# Designing a Minibinder Against Cas2

The target is the CRISPR-associated protein Cas2 from bacteria, a small protein that works with Cas1 when bacteria store fragments of invading DNA. The sequence used here may be one domain of it.

Target sequence: MIVVVTRDVAPRFRGFLASCMLEIGPGIYTSPTMSKGVRDRVWNVLEEWFDLLGGGSILMTWKDTESPSYQGILTLGTPPVSIVAHDGIYLTRR

The binder is an 88-residue minibinder, and the residues discussed below lie on its helices 1, 2 and 3.

Starting design: SEIEEALKELLEAFKEMKENGESDELMLRAMALMPKIMLKLEEQFGEEEAAKRFEKFRKNLKKKIEEGPLDDDEQALFEDLFRILMAN

Predicted structure:
């Protein structure tokens, strides 16, 4: 399961994510079956475009059986809360 | 022309996925082609109009892929989708 959450991004981000993921709410995308390779390609496109266009925020999270937290998290921009790792567990702080 | 080539390659990838099943290679090809189409639409029509055209294109493509085989309808499908992307 992969989840991508966008906030205040240019229209191309949402159009691209909708082409390969299910939009379950405004700016919220999921895919139950996306492989690591496809996920990495999706992230590279988002990162490249975000470097060019800026603004808003994008968060991607997925199940990562190879990490201590069993969860992968990647972010672009300034999400509403910050995410920190503590003792192998992701926590939020304001 | 660039949109024509990208659309043709995209339809070939989806046809192959429908006939042979999904694969990472086919998905990666489709993922590379979608950004190309989006960027060209933005160059030609601006951000807002490009988003509208791309959304209509994406929904029509999904519907066509789900309805049946992409056989003799390939040229008609290409022309319909190209018109959605490029028509005034």
């Amino acid at each position: 399961m992969i989840v991508v959450v966008t906030r205040d991004v240019a229209p191309r981000f949402r159009g691209f994510l909708a082409s390969c993921m299910l939009e379950i709410g405004p700016g919220i995308y999921t895919s139950p079956t996306m492989s690591k390779g496809v996920r990495d390609r999706v992230w590279n496109v988002l990162e490249e475009w975000f470097d060019l266009l800026g603004g808003g925020s994008i968060l991607m999270t997925w199940k990562d059986t190879e990490s201590p937290s069993y969860q992968g998290i990647l972010t672009l921009g300034t999400p509403p809360v910050s995410i920190v790792a503590h003792d192998g567990i992701y926590l939020t702080r304001r | 022309s660039e949109i024509e080539e990208a659309l043709k390659e995209l339809l070939e990838a989806f046809k192959e996925m429908k006939e042979n099943g999904e694969s990472d290679e086919l998905m990666l090809r489709a993922m590379a082609l979608m950004p190309k189409i989006m960027l060209k639409l933005e160059e030609q029509f601006g951000e807002e109009e490009a988003a509208k055209r791309f959304e209509k294109f994406r929904k029509n493509l999904k519907k066509k892929i789900e309805e049946g085989p992409l056989d003799d309808d390939e040229q008609a499908l290409f022309e319909d989708l190209f018109r959605i992307l490029m028509a005034n």

The starting design has no confident modelled placement on Cas2, so its contacts cannot be listed reliably. Every complex and every outcome here is computed, not measured: binding effects are predicted by scoring modelled interfaces. Each design changes the parent sequence, meaning the best one so far, and replaces it only if predicted to bind better.

## 1. Glu66 to Ala

Assume Glu66 to Ala, on binder helix 3, were introduced. Is binding to the target predicted to drop?

Result: No, it's predicted to stay about level, and the parent sequence is kept. The parent offers no reliable contact for Glu66, and Ala66 has no steady contact with Cas2 either. The likely inference is that this position lies outside the interface, so losing a charge there costs little.

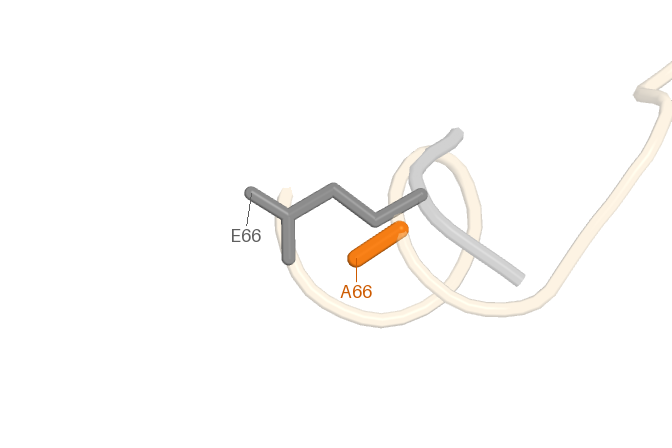
Close-up of Glu66 to Ala, with the old side chain gray and the new one orange; no target residue is close enough to be drawn. Only one of the repeated predictions is pictured each time, with dashes for its possible hydrogen bonds; the text counts only contacts that most of the models share.

## 2. Glu47 to Asp

Tell me whether Glu47 to Asp, on binder helix 3, affects how the binder binds the target.

Result: It seems to: predicted binding weakens, and the parent sequence stays. Asp keeps the negative charge but is one carbon shorter, which may reduce its reach. Neither version has a confident placement, so the contacts cannot confirm that reason.

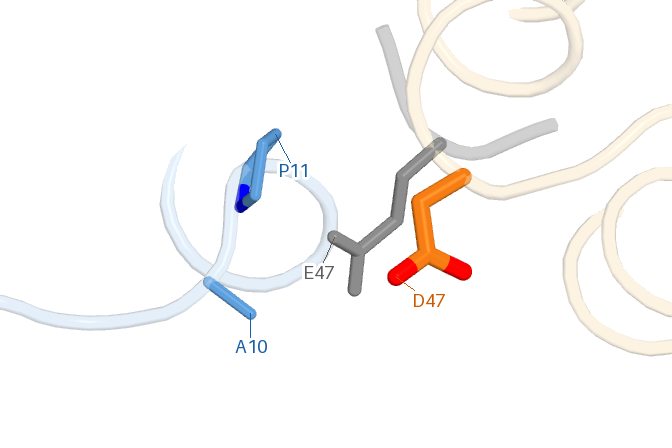
Close-up of Glu47 to Asp, with target residues Ala10 and Pro11.

## 3. Phe54 to Tyr

Does Phe54 to Tyr, on binder helix 3, favour binding or disfavour it?

Result: It favours binding, by prediction, and Tyr54 enters the parent sequence. The model now settles on a confident interface, in which Tyr54 rests against the target's Gly15 and Ser19 and hydrogen-bonds to Ser19. Tyr keeps the aromatic ring of Phe and adds a hydroxyl, a plausible reason for the gain beside a polar serine.

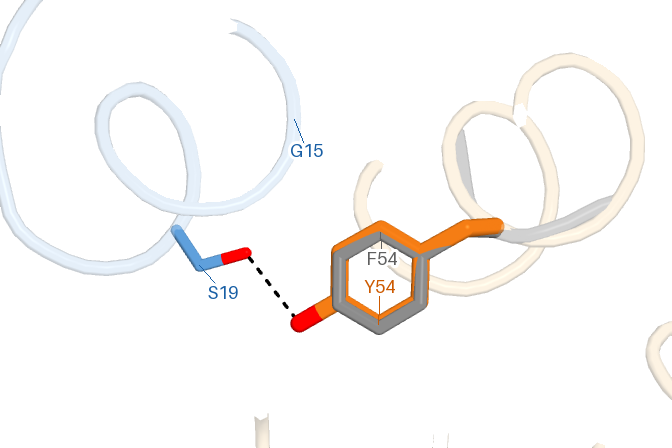
Close-up of Phe54 to Tyr, with target residues Gly15 and Ser19.

## 4. Glu42 to Phe

True or false: Glu42 to Phe, on binder helix 2, makes the binder a weaker binder of the target.

Result: True, it becomes much weaker by prediction, and the substitution is dropped. In the parent sequence, Glu42 lies against the target's Arg12 and forms a salt bridge with it. With Phe42 the model finds no reliable placement. Phe carries no charge to pair with arginine, which probably explains much of the loss.

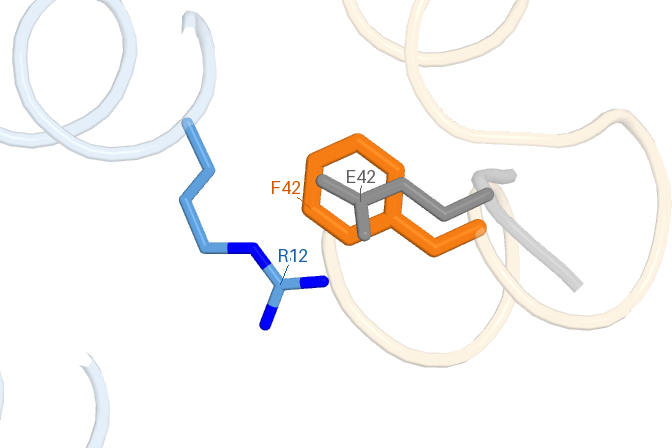
Close-up of Glu42 to Phe, with target residue Arg12.

## 5. Leu28 to Gln, Glu47 to Asp, Tyr54 to Leu

Assume Leu28 to Gln, on helix 2, were introduced with Glu47 to Asp and Tyr54 to Leu, both on helix 3. Is binding to the target predicted to drop?

Result: Yes, predicted to drop sharply, so the parent sequence stands. There, Leu28 touches the target's Val38 and Arg41, Glu47 touches Pro11, and Tyr54 holds Gly15 and Ser19. None of these contacts can be placed confidently in the new design. Leu54 cannot make the tyrosine's hydrogen bond, which may contribute, but the three effects cannot be separated here.

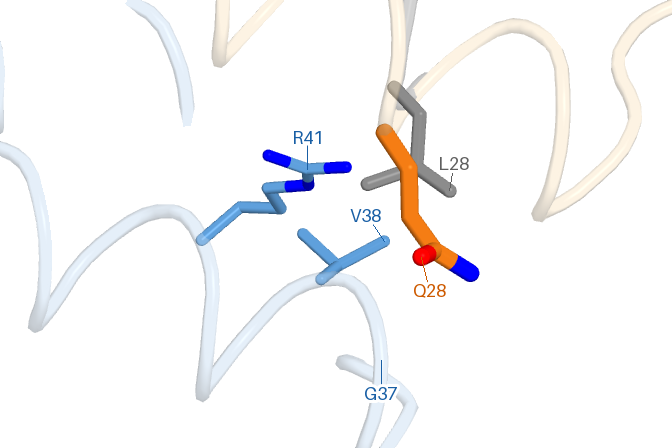
Close-up of Leu28 to Gln, with target residues Gly37, Val38 and Arg41.

## 6. Met34 to Phe, Glu48 to Gln

Tell me whether Met34 to Phe, on helix 2, together with Glu48 to Gln, on helix 3, affects how the binder binds the target.

Result: It seems to: predicted binding improves, and both substitutions are carried forward. Phe34 sits against the target's Ser19, as Met34 did, while position 48 has no steady contact before or after. Tyr54 even loses its packing against Ser19. The listed contacts therefore do not explain the gain, and neither substitution can be credited alone.

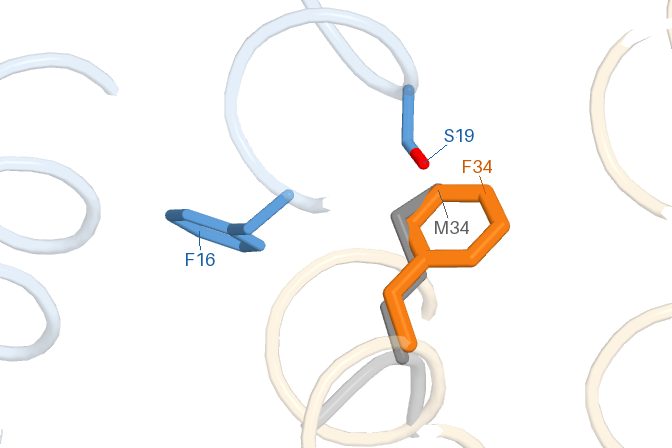
Close-up of Met34 to Phe, with target residues Phe16 and Ser19.

## 7. Leu28 to Phe

Does Leu28 to Phe, on binder helix 2, favour binding or disfavour it?

Result: It strongly disfavours binding, by prediction, and Leu28 is retained. Leu28 nestles against the target's Val38 and Arg41, whereas the design with Phe28 has no dependable placement. Phe is also hydrophobic but bulkier, so a likely reason is that the space here does not suit a large ring.

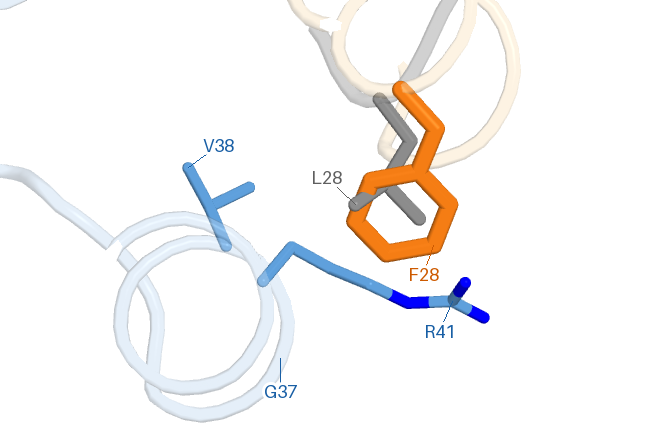
Close-up of Leu28 to Phe, with target residues Gly37, Val38 and Arg41.

## 8. Glu42 to Arg, Tyr54 to Ser, Arg58 to His

True or false: Glu42 to Arg, on helix 2, with Tyr54 to Ser and Arg58 to His, on helix 3, makes the binder a weaker binder of the target.

Result: True, it becomes much weaker by prediction, and the parent sequence is unchanged. Its Glu42 pairs with the target's Arg12, its Tyr54 contacts Gly15 and hydrogen-bonds to Ser19, and its Arg58 lies along Ala18 and Ser19. The new design loses its confident placement. Arg42 would set positive charge against positive charge, a probable part of the problem, though the shares stay unknown.

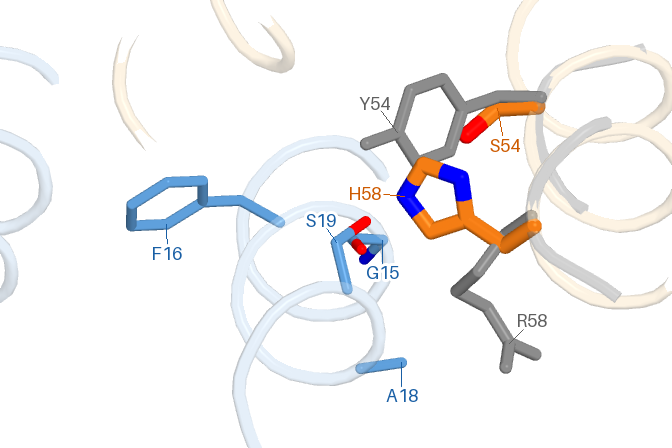
Close-up of Arg58 to His and Tyr54 to Ser, laid onto the earlier design's pose, with target residues Gly15, Phe16, Ala18 and Ser19.

## 9. Met38 to Thr

Assume Met38 to Thr, on binder helix 2, were introduced. Is binding to the target predicted to drop?

Result: No, it's predicted to rise, and Thr38 joins the parent sequence. Met38 reaches the target's Arg12, Gly15, Phe16 and Trp49; Thr38 keeps only Arg12. Fewer contacts accompany a better prediction, so the contact list does not account for it. One possibility is that the smaller side chain relieves crowding.

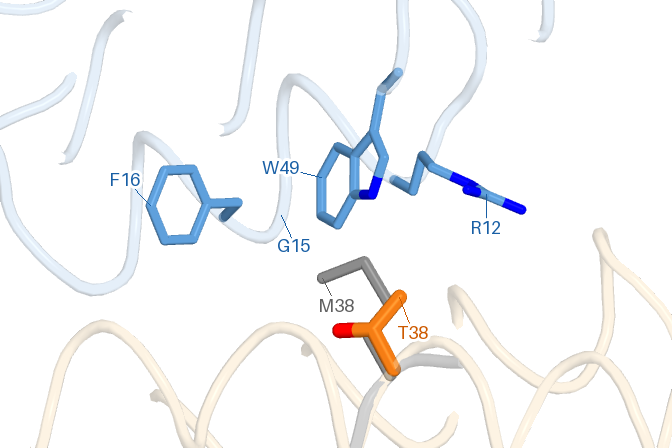
Close-up of Met38 to Thr, with target residues Arg12, Gly15, Phe16 and Trp49.

## 10. Leu28 to Ile

Tell me whether Leu28 to Ile, on binder helix 2, affects how the binder binds the target.

Result: It doesn't appear to: predicted binding stays about level, and the parent sequence keeps Leu28. Ile28 still lies against the target's Val38 and Arg41, and also meets Gly37. The two side chains are equally hydrophobic and similar in size, which fits the small effect.

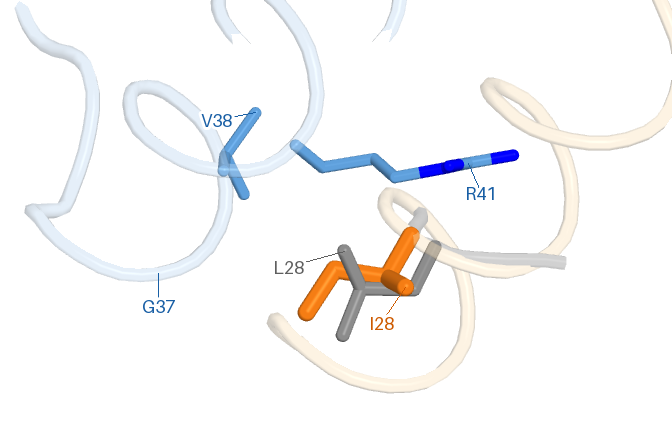
Close-up of Leu28 to Ile, with target residues Gly37, Val38 and Arg41.

## 11. Asp24 to Phe, Phe34 to Ile, Ala51 to Tyr

Do Asp24 to Phe and Phe34 to Ile, on helix 2, with Ala51 to Tyr, on helix 3, favour binding or disfavour it?

Result: They strongly disfavour it, by prediction, and none is kept. In the parent sequence, Asp24 hydrogen-bonds to the target's Ser35, Phe34 covers Phe16 and Ser19, and Ala51 touches Pro11. The new design has no trustworthy placement. Phe24 cannot replace the aspartate's hydrogen bond, a possible factor, but no single substitution can be blamed.

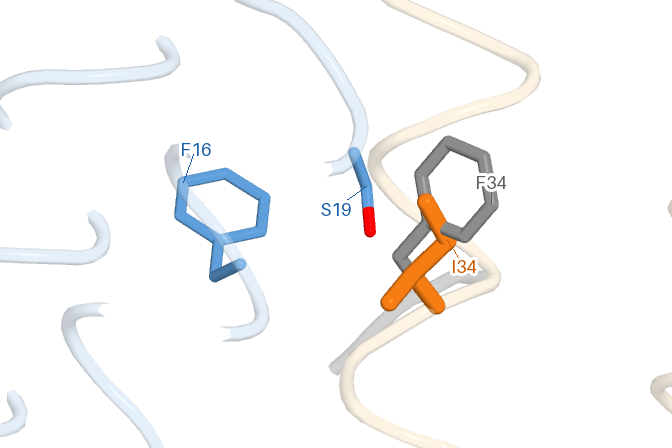
Close-up of Phe34 to Ile, laid onto the earlier design's pose, with target residues Phe16 and Ser19.

## 12. Ala32 to Asn

True or false: Ala32 to Asn, on binder helix 2, makes the binder a weaker binder of the target.

Result: False, it becomes a stronger binder by prediction, and Asn32 is carried forward. Ala32 only grazes the target's Arg41, while Asn32 hydrogen-bonds to it. A polar side chain offers this arginine a partner that alanine's methyl group cannot, which probably underlies the gain.

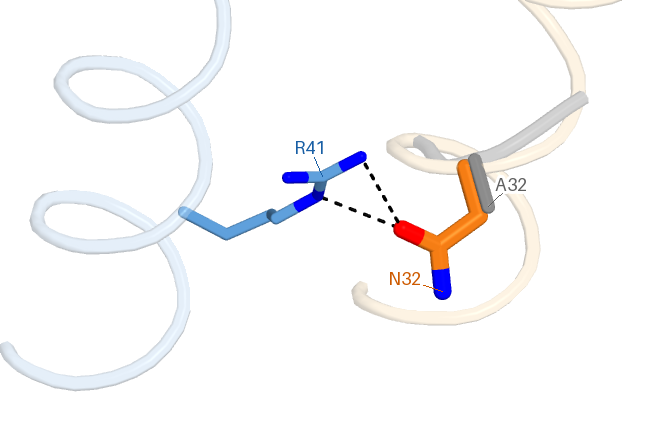
Close-up of Ala32 to Asn, with target residue Arg41.

## 13. Asp24 to Tyr, Pro35 to Tyr

Assume Asp24 to Tyr and Pro35 to Tyr, both on binder helix 2, were introduced. Is binding to the target predicted to drop?

Result: Yes, predicted to drop sharply, and the parent sequence remains. Its Asp24 hydrogen-bonds to the target's Ser35, and its Pro35 fits against Phe16, Val45 and Trp49. The model cannot place the new design with confidence. Tyr35 is much larger than proline and may be too big for that spot, but the two effects are not separated.

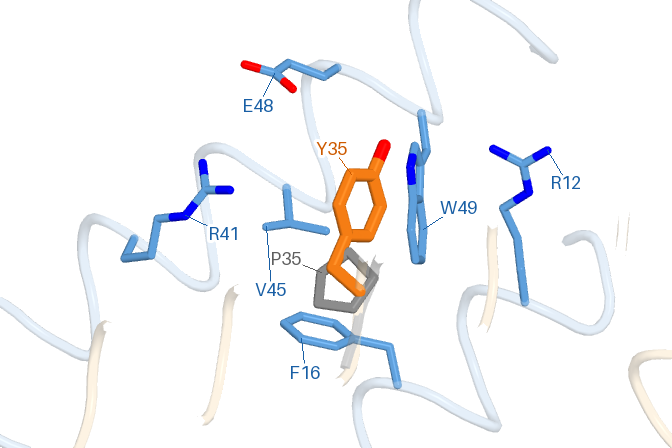
Close-up of Pro35 to Tyr, laid onto the earlier design's pose, with target residues Arg12, Phe16, Arg41, Val45, Glu48 and Trp49.

## 14. Asn32 to Phe, Glu47 to Lys

Tell me whether Asn32 to Phe, on helix 2, with Glu47 to Lys, on helix 3, affects how the binder binds the target.

Result: It seems to: predicted binding weakens greatly, and both substitutions are dropped. Asn32 hydrogen-bonds to the target's Arg41 and Glu47 lies against Pro11, but neither contact survives in a confident model. Phe32 has no polar group to offer Arg41, which may be part of the cause; the role of Lys47 remains open.

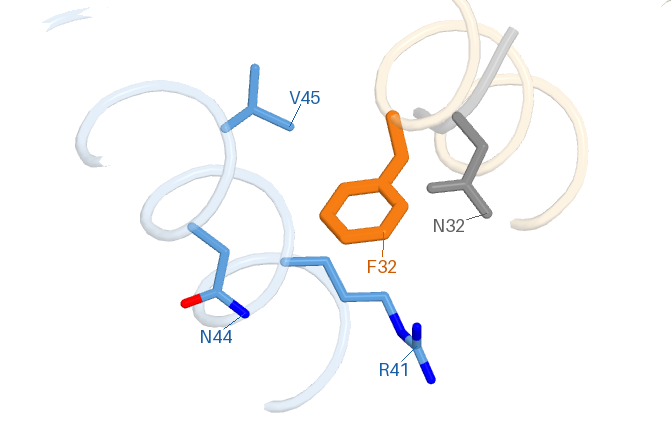
Close-up of Asn32 to Phe, with target residues Arg41, Asn44 and Val45.

## 15. Glu4 to Leu

Does Glu4 to Leu, on binder helix 1, favour binding or disfavour it?

Result: Neither, it seems; predicted binding is about level, and the parent sequence keeps Glu4. Neither side chain has a steady contact with Cas2. Position 4 probably lies away from the interface, so even a change from charged to hydrophobic matters little there.

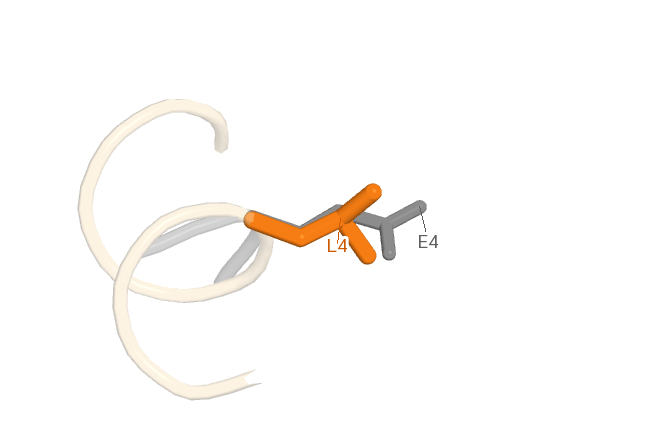
Close-up of Glu4 to Leu; no target residue is close enough to be drawn.

## 16. Leu28 to Ile, Met31 to Ile, Pro35 to Ala

True or false: Leu28 to Ile, Met31 to Ile and Pro35 to Ala, all on binder helix 2, make the binder a weaker binder of the target.

Result: False, it becomes a stronger binder by prediction, and all three enter the parent sequence. Ile28 keeps the target's Val38 and Arg41. Ile31 keeps Phe16 and Val42 but gives up Cys20 and Val38, and Ala35 retains Phe16, Val45 and Trp49. Elsewhere, the binder's Asp24 gains contact with Val38, and its Thr38 and Leu39 gain Trp49. Smaller side chains at 31 and 35 may let the helix sit closer, but the gain belongs to the set.

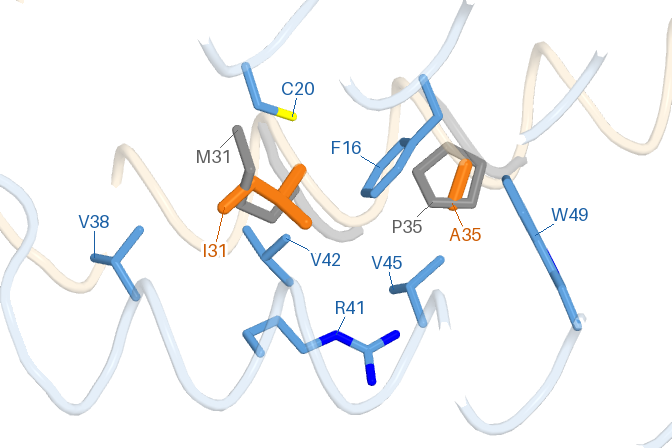
Close-up of Met31 to Ile and Pro35 to Ala, with target residues Phe16, Cys20, Val38, Arg41, Val42, Val45 and Trp49.

## 17. Phe34 to Asn, Arg58 to His

Assume Phe34 to Asn, on helix 2, and Arg58 to His, on helix 3, were introduced. Is binding to the target predicted to drop?

Result: Yes, predicted to drop sharply, and the parent sequence is kept. Asn34 still touches the target's Ser19 but loses Phe16, while His58 trades Ala18 for Ser19. Tyr54 also loses its hydrogen bond to Ser19. Asn is polar and lacks the ring that meets Phe16, a likely contributor, though the pair cannot be untangled.

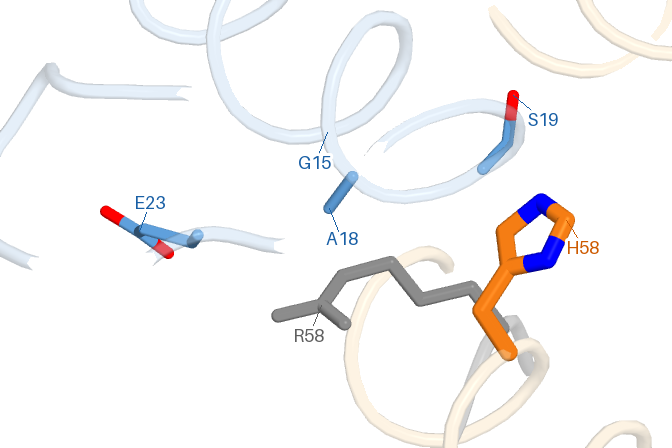
Close-up of Arg58 to His, with target residues Gly15, Ala18, Ser19 and Glu23.

## The final design

The overall best is the design from section 16, predicted to bind far better than the starting design and with a confident modelled interface.

Final design: SEIEEALKELLEAFKEMKENGESDELMIRAINLFAKITLKLEEQFGEQEAAKRYEKFRKNLKKKIEEGPLDDDEQALFEDLFRILMAN

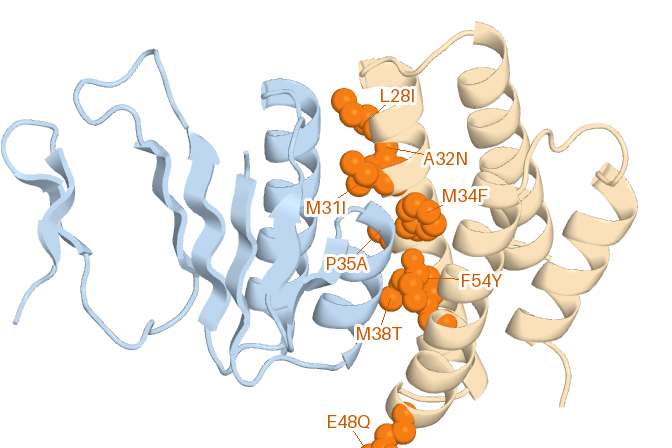
The whole final complex, with the target pale blue, the binder pale orange, and the side chains that differ from the start shown as orange spheres.

## What this target wants from a binder

The predictions favor a binder that lays helix 2 across the target's helical surface, with helix 3 supporting it around Pro11 to Ser19.

Along helix 2, position 28 favors a mid-sized aliphatic side chain: Leu and Ile score alike, while Phe is strongly disfavored. Positions 31 and 35 accept Ile and Ala beside Phe16, Val42, Val45 and Trp49, though only as part of a set. Tyr at 35 appears in a failing pair, so bulk there is a risk. Phe at 34 suits Phe16 and Ser19, with the doubt that it was never tested alone. Thr at 38 is favored over Met.

Polar partners matter at the edges. Glu42 answers Arg12, and replacing it with Phe is costly. Asn32 answers Arg41. Asp24 bonds to Ser35, and both designs that replace it with an aromatic residue do poorly, though always alongside other substitutions.

On helix 3, Tyr54 is favored over Phe for its contact with Ser19. Glu47 is best left alone, since even Asp is predicted to weaken binding. Arg58 also looks worth keeping, though His was tried only in combinations. Positions 4 and 66 appear free to vary, at least for the substitutions tried.

Above all, the predictions warn against placing large aromatics where small or polar side chains already fit, and against removing the charge that meets Arg12.